A leucine on one of the target's helices lay at the centre of this site, met by both CDR1 and CDR3 of the starting nanobody. The target was a DUF6894 domain-containing protein from Methylobacterium soli, possibly just one domain of it. All structures and binding effects here are model predictions, not experimental findings.

Target sequence: MPRYTFTVVFGTEAVEQPFVRSLGDADAAWQAARVMIRELMTATADARLISAAMIVTDAAGEIVFELPFAEVMT

Starting nanobody: QVQLVESGGGLVQAGGSLRLSCAASRSDSFIIKMGWYRQAPGKQRELVADINFLGSTKYADSVKGRFTIARDNAKNTAYLQMNSLKPEDTAVYYCNAEILGGGIADLWGQGTQVTVSS

Predicted complex (target, then binder):
Amino acid sequence: MPRYTFTVVFGTEAVEQPFVRSLGDADAAWQAARVMIRELMTATADARLISAAMIVTDAAGEIVFELPFAEVMT
Amino acid sequence: QVQLVESGGGLVQAGGSLRLSCAASRSDSFIIKMGWYRQAPGKQRELVADINFLGSTKYADSVKGRFTIARDNAKNTAYLQMNSLKPEDTAVYYCNAEILGGGIADLWGQGTQVTVSS
């Protein structure tokens, strides 16, 4: 299964803690990112998350998508 | 699978300093928050300090101004600098991490003894 790397960013600052999942395809990665964002927002009472995004890259390091946290909320 | 590796601890004289470390072993889980709790004999376990992945910190009132928590996200490691130690700080210190894996979970270290002699 393809590997995808998930990175949380705030403006120009990235959280250095990227994490990896093996998922069937980019659509599966997109669905997983939505779930992760909801869980992070539930677990963390920090207002800065409204301005965060998740960048997902493939095994070659190419950006597959960027998903703003605010888009998952609405 | 994530495991917490603790180090630091030991015996120190009052007024001294110690630095605790807690490293998480893997990158397949996102570390939401890391911190320390402590438990002295006959007392309930209490939060000492924690730091979330955004850098926000929380401290117990009894340690504010003396202890500093920091996090190196690249190494998945948290550090607790304990200055101006008092005999009242004597306890077992447990590293804790809140992680995002298949859902939200808490991990606990095995604990490290800190003893502050007068």

Numbering runs sequentially along each chain, without an antibody scheme. Initially, binder F30 lay against target V8, Q17, F19 and that leucine, L40. In CDR2, F53 and L54 covered target F10, V15, T44, D46 and L49, while L100 in CDR3 rested on the helix at M36, E39 and L40. Each candidate was made from and compared with the baseline, the best design so far. Edits always refer to the binder.

## Candidate 1

G101S, in CDR3, was predicted to be harmless. Serine only grazed target R21, as glycine had, and binder I32 gained contact with target A43. A small polar side chain seemed tolerable here, but the baseline stayed unchanged.

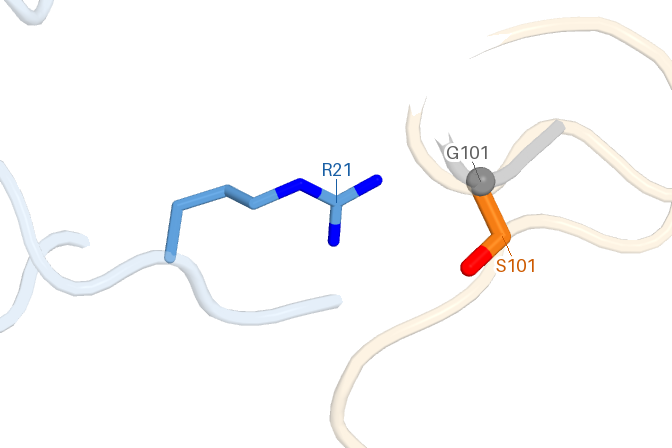
G101S near target R21, with the old side chain gray, the new one orange and target residues blue, as in all close-ups. These views use one predicted model apiece and draw its polar contacts as dashes; the discussion ignores those that don't recur across predictions.

## Candidate 2

D28Q and F30I in CDR1, with N52L and L54H in CDR2, were predicted to impair binding severely. No reliable pose emerged. The set removed the F30 ring from target V8, Q17, F19 and L40 and put a polar ring where L54 had met target F10 and L49. Either change could have weakened the nonpolar packing.

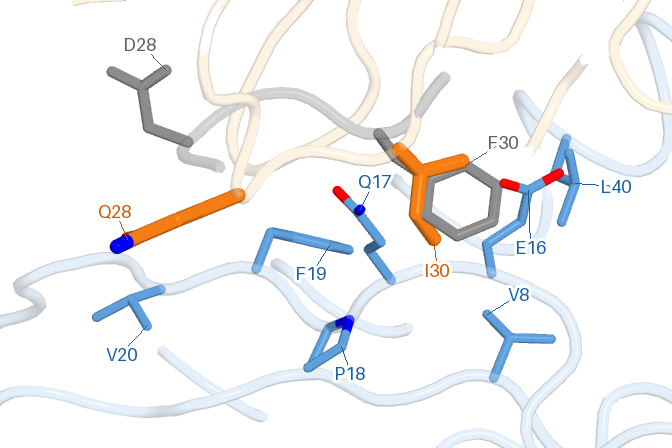
F30I and D28Q, with target V8, Q17, F19 and L40 among the residues drawn.

## Candidate 3

Together, F30L, I32S, L54D and E98L were predicted to be very harmful. The binder could not be placed with confidence. F30 and I32, both formerly against target L40, became smaller, and D54 would have brought negative charge near target D46. These were plausible costs, though none was tested alone.

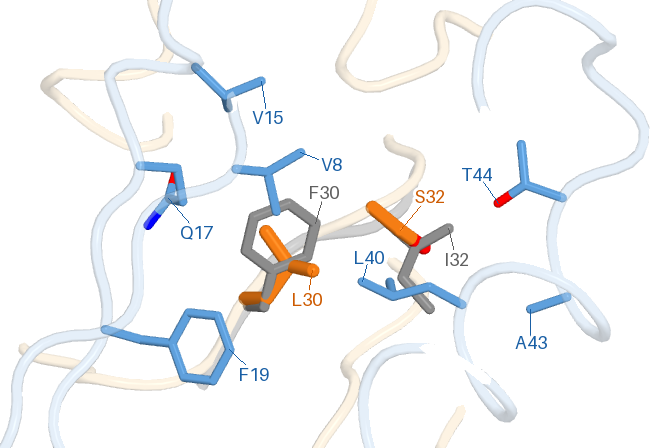
F30L and I32S laid onto the earlier design's pose, near target F19, L40 and A43.

## Candidate 4

F53Y, in CDR2, left predicted binding essentially unchanged and was not kept. Tyrosine preserved the contacts with target V15, T44 and L49 and added L40, while target A43 exchanged binder I104 for I32. The patch apparently accommodated a hydroxyl without rewarding it.

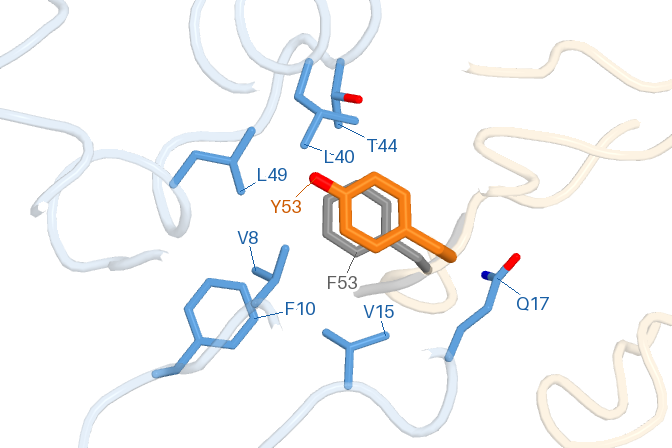
F53Y beside target V15, L40, T44 and L49.

## Candidate 5

The CDR2 edit G55Q was predicted to be harmless. Glycine had brushed target R48, and glutamine found no stable partner, suggesting that this position contributed little directly. The baseline retained glycine.

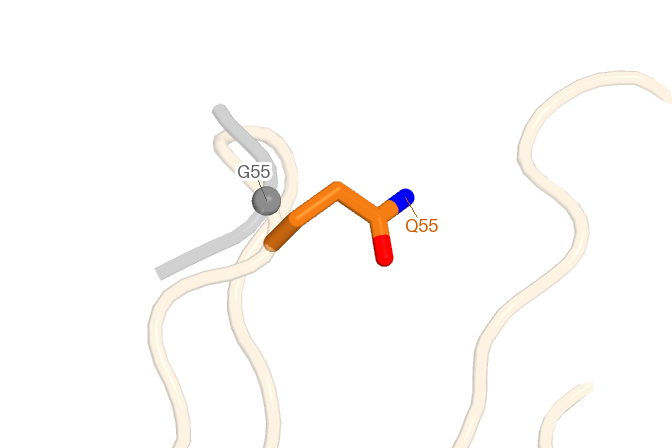
G55Q, with no target residue close enough to be drawn.

## Candidate 6

R26Y, S27H and D28Y in CDR1, combined with L100Q in CDR3, were predicted to impair binding. Their pose was uncertain. In the baseline, the D28 backbone had hydrogen-bonded to target R21, and L100 had covered target M36, E39 and L40. A polar amide may have suited that helix face poorly, although the bulkier CDR1 could also have been responsible.

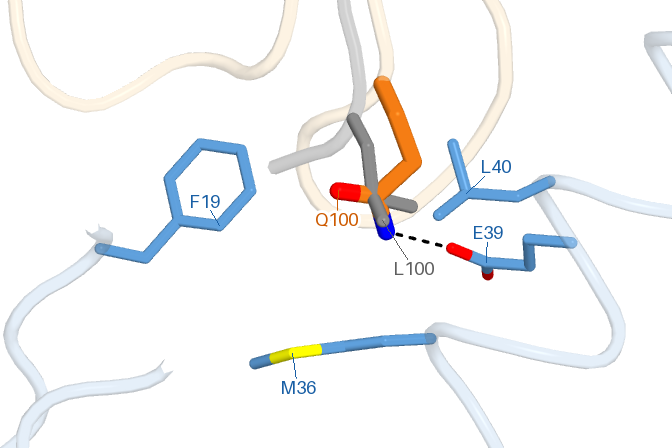
L100Q with target F19, M36, E39 and L40.

## Candidate 7

S27G, in CDR1, was predicted to improve binding and entered the baseline. Serine had only skimmed target F19, and glycine made no lasting contact. Binder I32 gained target A43, but it had also done so in neutral candidates. The contacts therefore did not explain the benefit, which may have come from glycine's wider range of backbone conformations.

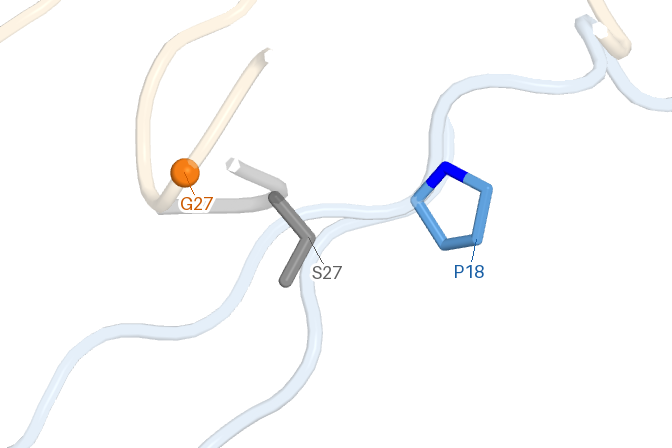
S27G near target P18.

## Candidate 8

The prediction for L100I, in CDR3, was harmful. Isoleucine kept target E39 and L40 but lost M36, and the binder's G101 backbone lost a hydrogen bond to target R21. New contacts elsewhere, including a backbone hydrogen bond from binder G103 to target E39, did not compensate. Branching closer to the backbone probably shortened the side chain's reach along the helix.

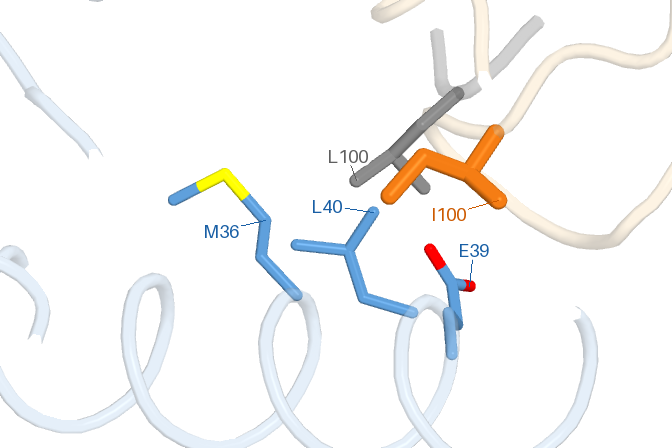
L100I against target M36, E39 and L40.

## Candidate 9

R26T, F53W and I104Y, one in each CDR, were jointly predicted to be helpful and were carried forward. Tryptophan retained target V15, T44 and L49, extended to V8 and L40, and hydrogen-bonded to T44. Its broad ring and NH donor plausibly suited a nonpolar patch bordered by threonine, though the edit was not isolated.

Position 26 remained out of contact, and Y104 gave up isoleucine's packing on target E39. Binder L100 gained target F19, and the G101 backbone bonded to target E39. Meanwhile, binder F30 lost target V8 and V15, and N52 lost a hydrogen bond to target D46.

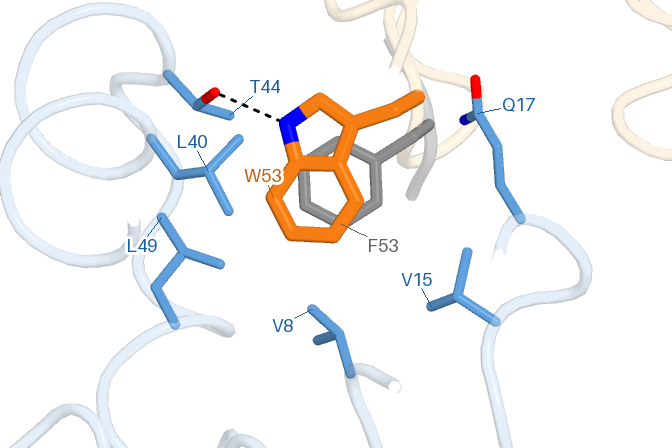
F53W among target V8, V15, L40, T44 and L49.

## Candidate 10

T26R, L54T, L100F and G101N were predicted to improve binding, giving a new baseline. Threonine 54 surrendered leucine's packing on target F10, T44 and L49, but hydrogen-bonded to D46 and kept the backbone bond to R48. A hydroxyl is a natural partner for a carboxylate.

F100 exchanged target L40 for V35 while retaining F19, M36 and E39, thus spanning strand and helix. N101 lacked glycine's backbone bond to target E39, and the restored R26 had no steady partner. Binder F30 gained target M36, and I31 gained packing on Q17. Credit belonged to the set as a whole.

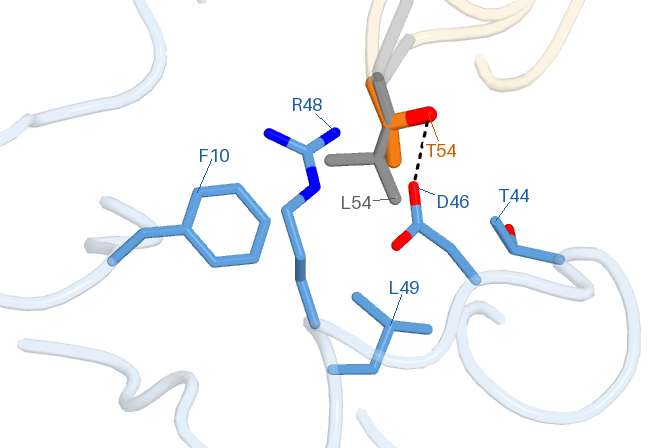
L54T beside target F10, T44, D46, R48 and L49.

## Candidate 11

A large predicted loss of binding followed I32L, T54H, F100V and Y104W. No trustworthy pose was obtained. Valine was probably too short to span target F19 and V35 as F100 had, and histidine may not have reproduced threonine's bond to target D46. The side chain facing target L40 and A43 from position 32 also changed shape.

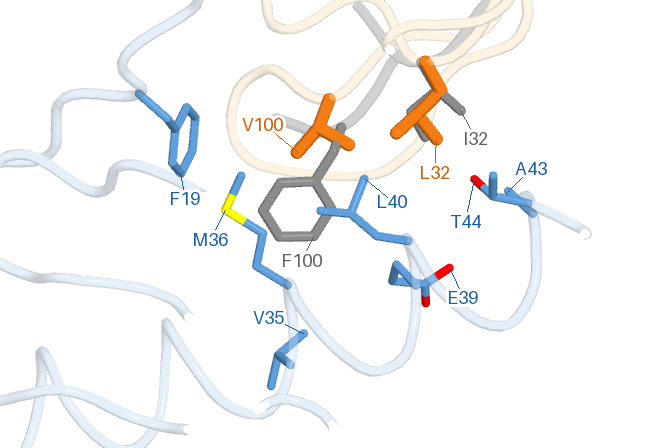
F100V and I32L laid onto the earlier design's pose, near target F19, V35, M36, L40 and A43.

## Candidate 12

G27S, D28N, T54P and F100L were predicted to be strongly harmful. The edited CDR1 residues kept their weak or absent contacts. Proline packed on target F10, T44 and D46 and preserved the backbone bond to R48, but had no hydroxyl for D46. L100 touched only target E39 and L40, and binder F30, I31 and I32 each lost some packing. The damage appeared to be spread across the interface.

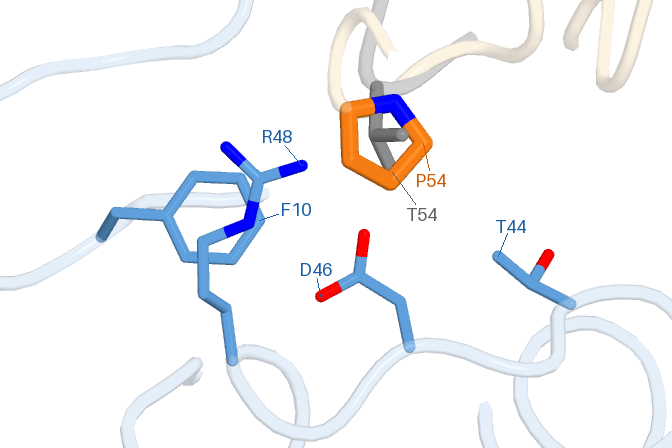
T54P with target F10, T44, D46 and R48.

## Candidate 13

The combination of I31N, T54E, N101Y and Y104H was predicted to impair binding sharply. Its placement was too uncertain to interpret. Glutamate 54 would have faced the like charge of target D46, while N31 replaced a side chain that had packed on target Q17. N101 and Y104 had been peripheral, but their edits could not be excluded as causes.

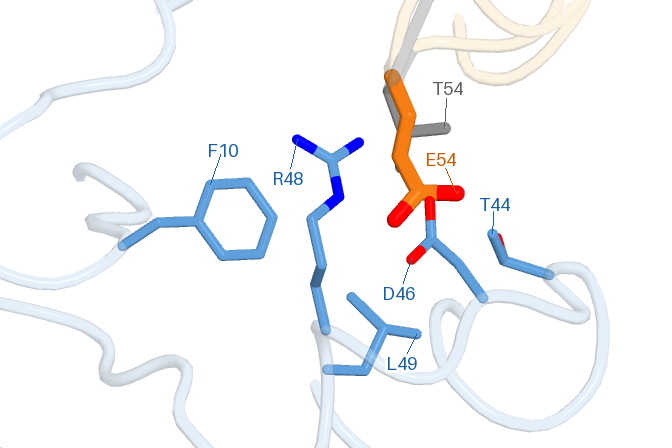
T54E laid onto the earlier design's pose, near target T44, D46 and R48.

## Candidate 14

N101D, in CDR3, was predicted to be very harmful. Asparagine had lightly touched target F19 and R21, whereas aspartate formed a salt bridge with R21. Binder I32, however, lost target L40. The cost of desolvating the charge, or repulsion from nearby target E39, may have outweighed the ion pair, but the contacts did not settle the cause.

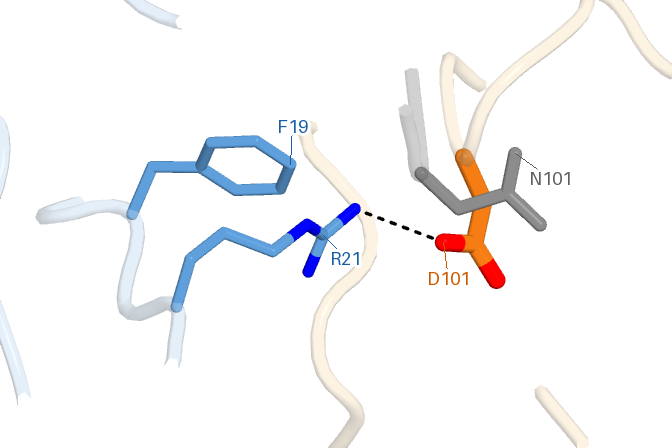
N101D beside target F19 and R21.

## Candidate 15

With W53F, F100L, N101G and A105S, predicted binding fell steeply. F53 lacked tryptophan's reach to target V8 and F10 and its hydrogen bond to T44. L100 regained target L40 but lost F19 and V35, and binder F30 lost target M36. Positions 101 and 105 had little or no contact before or after. Shrinking both large side chains at once was a plausible cause.

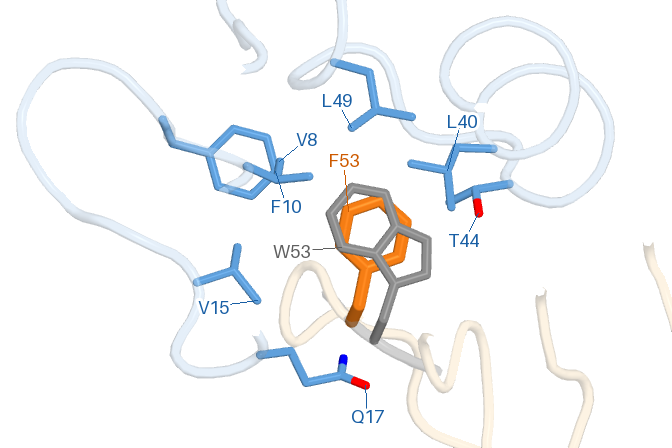
W53F with target V8, F10, V15, L40, T44 and L49.

## Candidate 16

G27S alone was predicted to impair binding. Neither residue held a steady contact with the target, and no other contact changed. The result mirrored candidate 7 and supported an indirect role for glycine, perhaps in shaping CDR1.

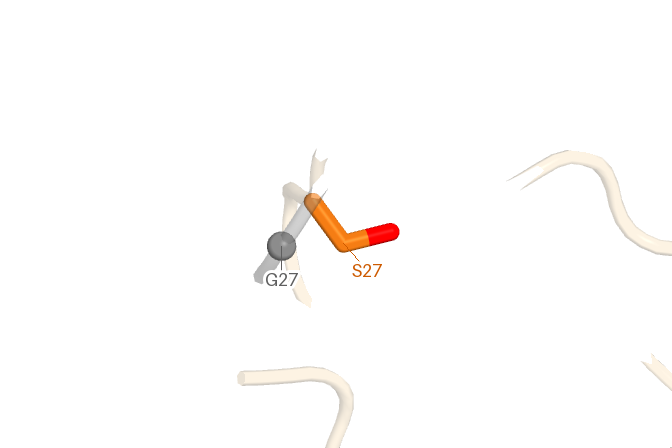
G27S, with no target residue near enough to appear.

## Candidate 17

I31F, W53F and S56R together were predicted to be harmless, and the baseline stood. F31 kept the backbone hydrogen bond to target Q17 but lost the packing there. F53 again gave up target V8, F10 and the T44 hydrogen bond, while R56, replacing an unengaged serine, skirted target D46 and R48. Binder T54 gained target F10 and Y104 gained A43, possibly in compensation. Tryptophan was thus dispensable in this combination.

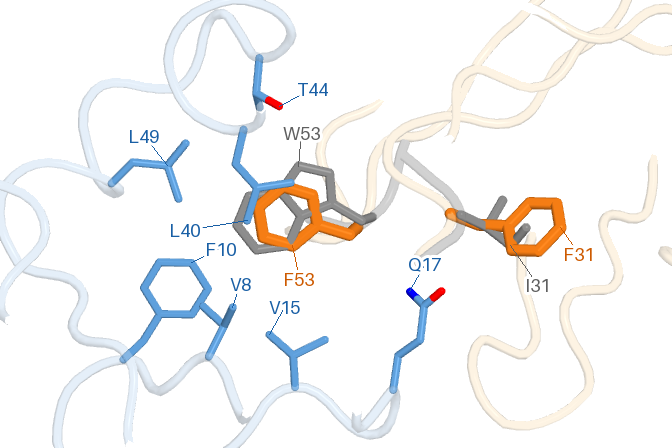
W53F and I31F, with target V8, F10, Q17 and T44 among the residues drawn.

## Candidate 18

D28S, W53F, T54L and N101G were predicted to impair binding greatly. S28 and G101 made even fewer glancing contacts than their predecessors, and F53 covered only target V15, T44 and L49. L54 packed on target F10 and L49 but could not hydrogen-bond to D46, which binder N52 and S56 did instead. Binder F30, I31 and F100 lost packing on target M36, Q17 and V35, respectively, suggesting a broader shift in fit.

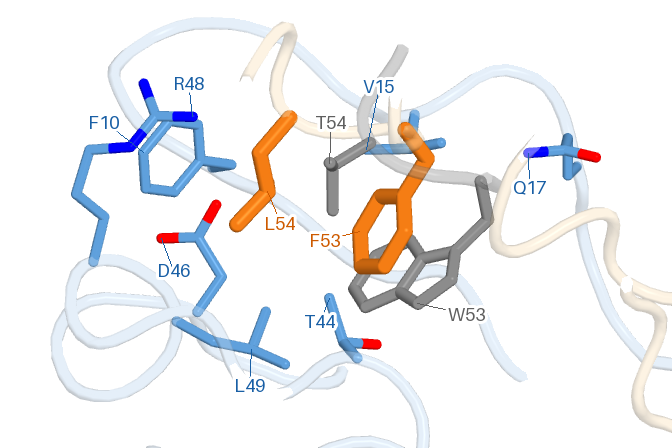
W53F and T54L near target F10, V15, T44, D46, R48 and L49.

## Overall best design

Candidate 10 was the best design, carrying S27G, F53W, L54T, L100F, G101N and I104Y relative to the start. Its predicted binding was much improved, and the modelled interface was moderately confident.

Final sequence: QVQLVESGGGLVQAGGSLRLSCAASRGDSFIIKMGWYRQAPGKQRELVADINWTGSTKYADSVKGRFTIARDNAKNTAYLQMNSLKPEDTAVYYCNAEIFNGGYADLWGQGTQVTVSS

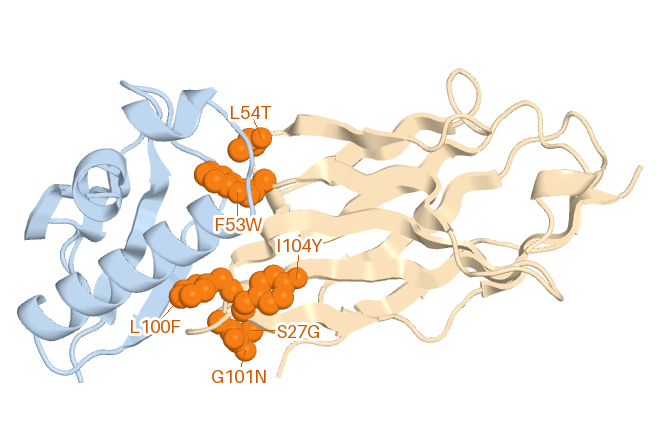
The whole final complex, with the target pale blue, the binder pale orange and side chains that differ from the start as orange spheres.

The predictions favored aromatic side chains across the target's strands and helix. Binder F30 covered target Q17, F19, M36 and L40, and F100 spanned F19, V35, M36 and E39. W53 covered target V8, F10, V15, L40, T44 and L49, although phenylalanine sufficed there in one combination. Around these, binder I31 met target Q17, I32 met L40 and A43, and framework N73 met E16. At position 54, a small hydrogen-bond donor suited target D46, with the backbone bonded to R48. Glycine was preferred to serine at 27 despite making no steady contact.

The clearest things to avoid were aspartate at 101, even with its salt bridge, and isoleucine at 100. Smaller side chains at 30, acidic residues or histidine at 54, and a return from phenylalanine to leucine at 100 were also disfavored, though only in combination with other edits.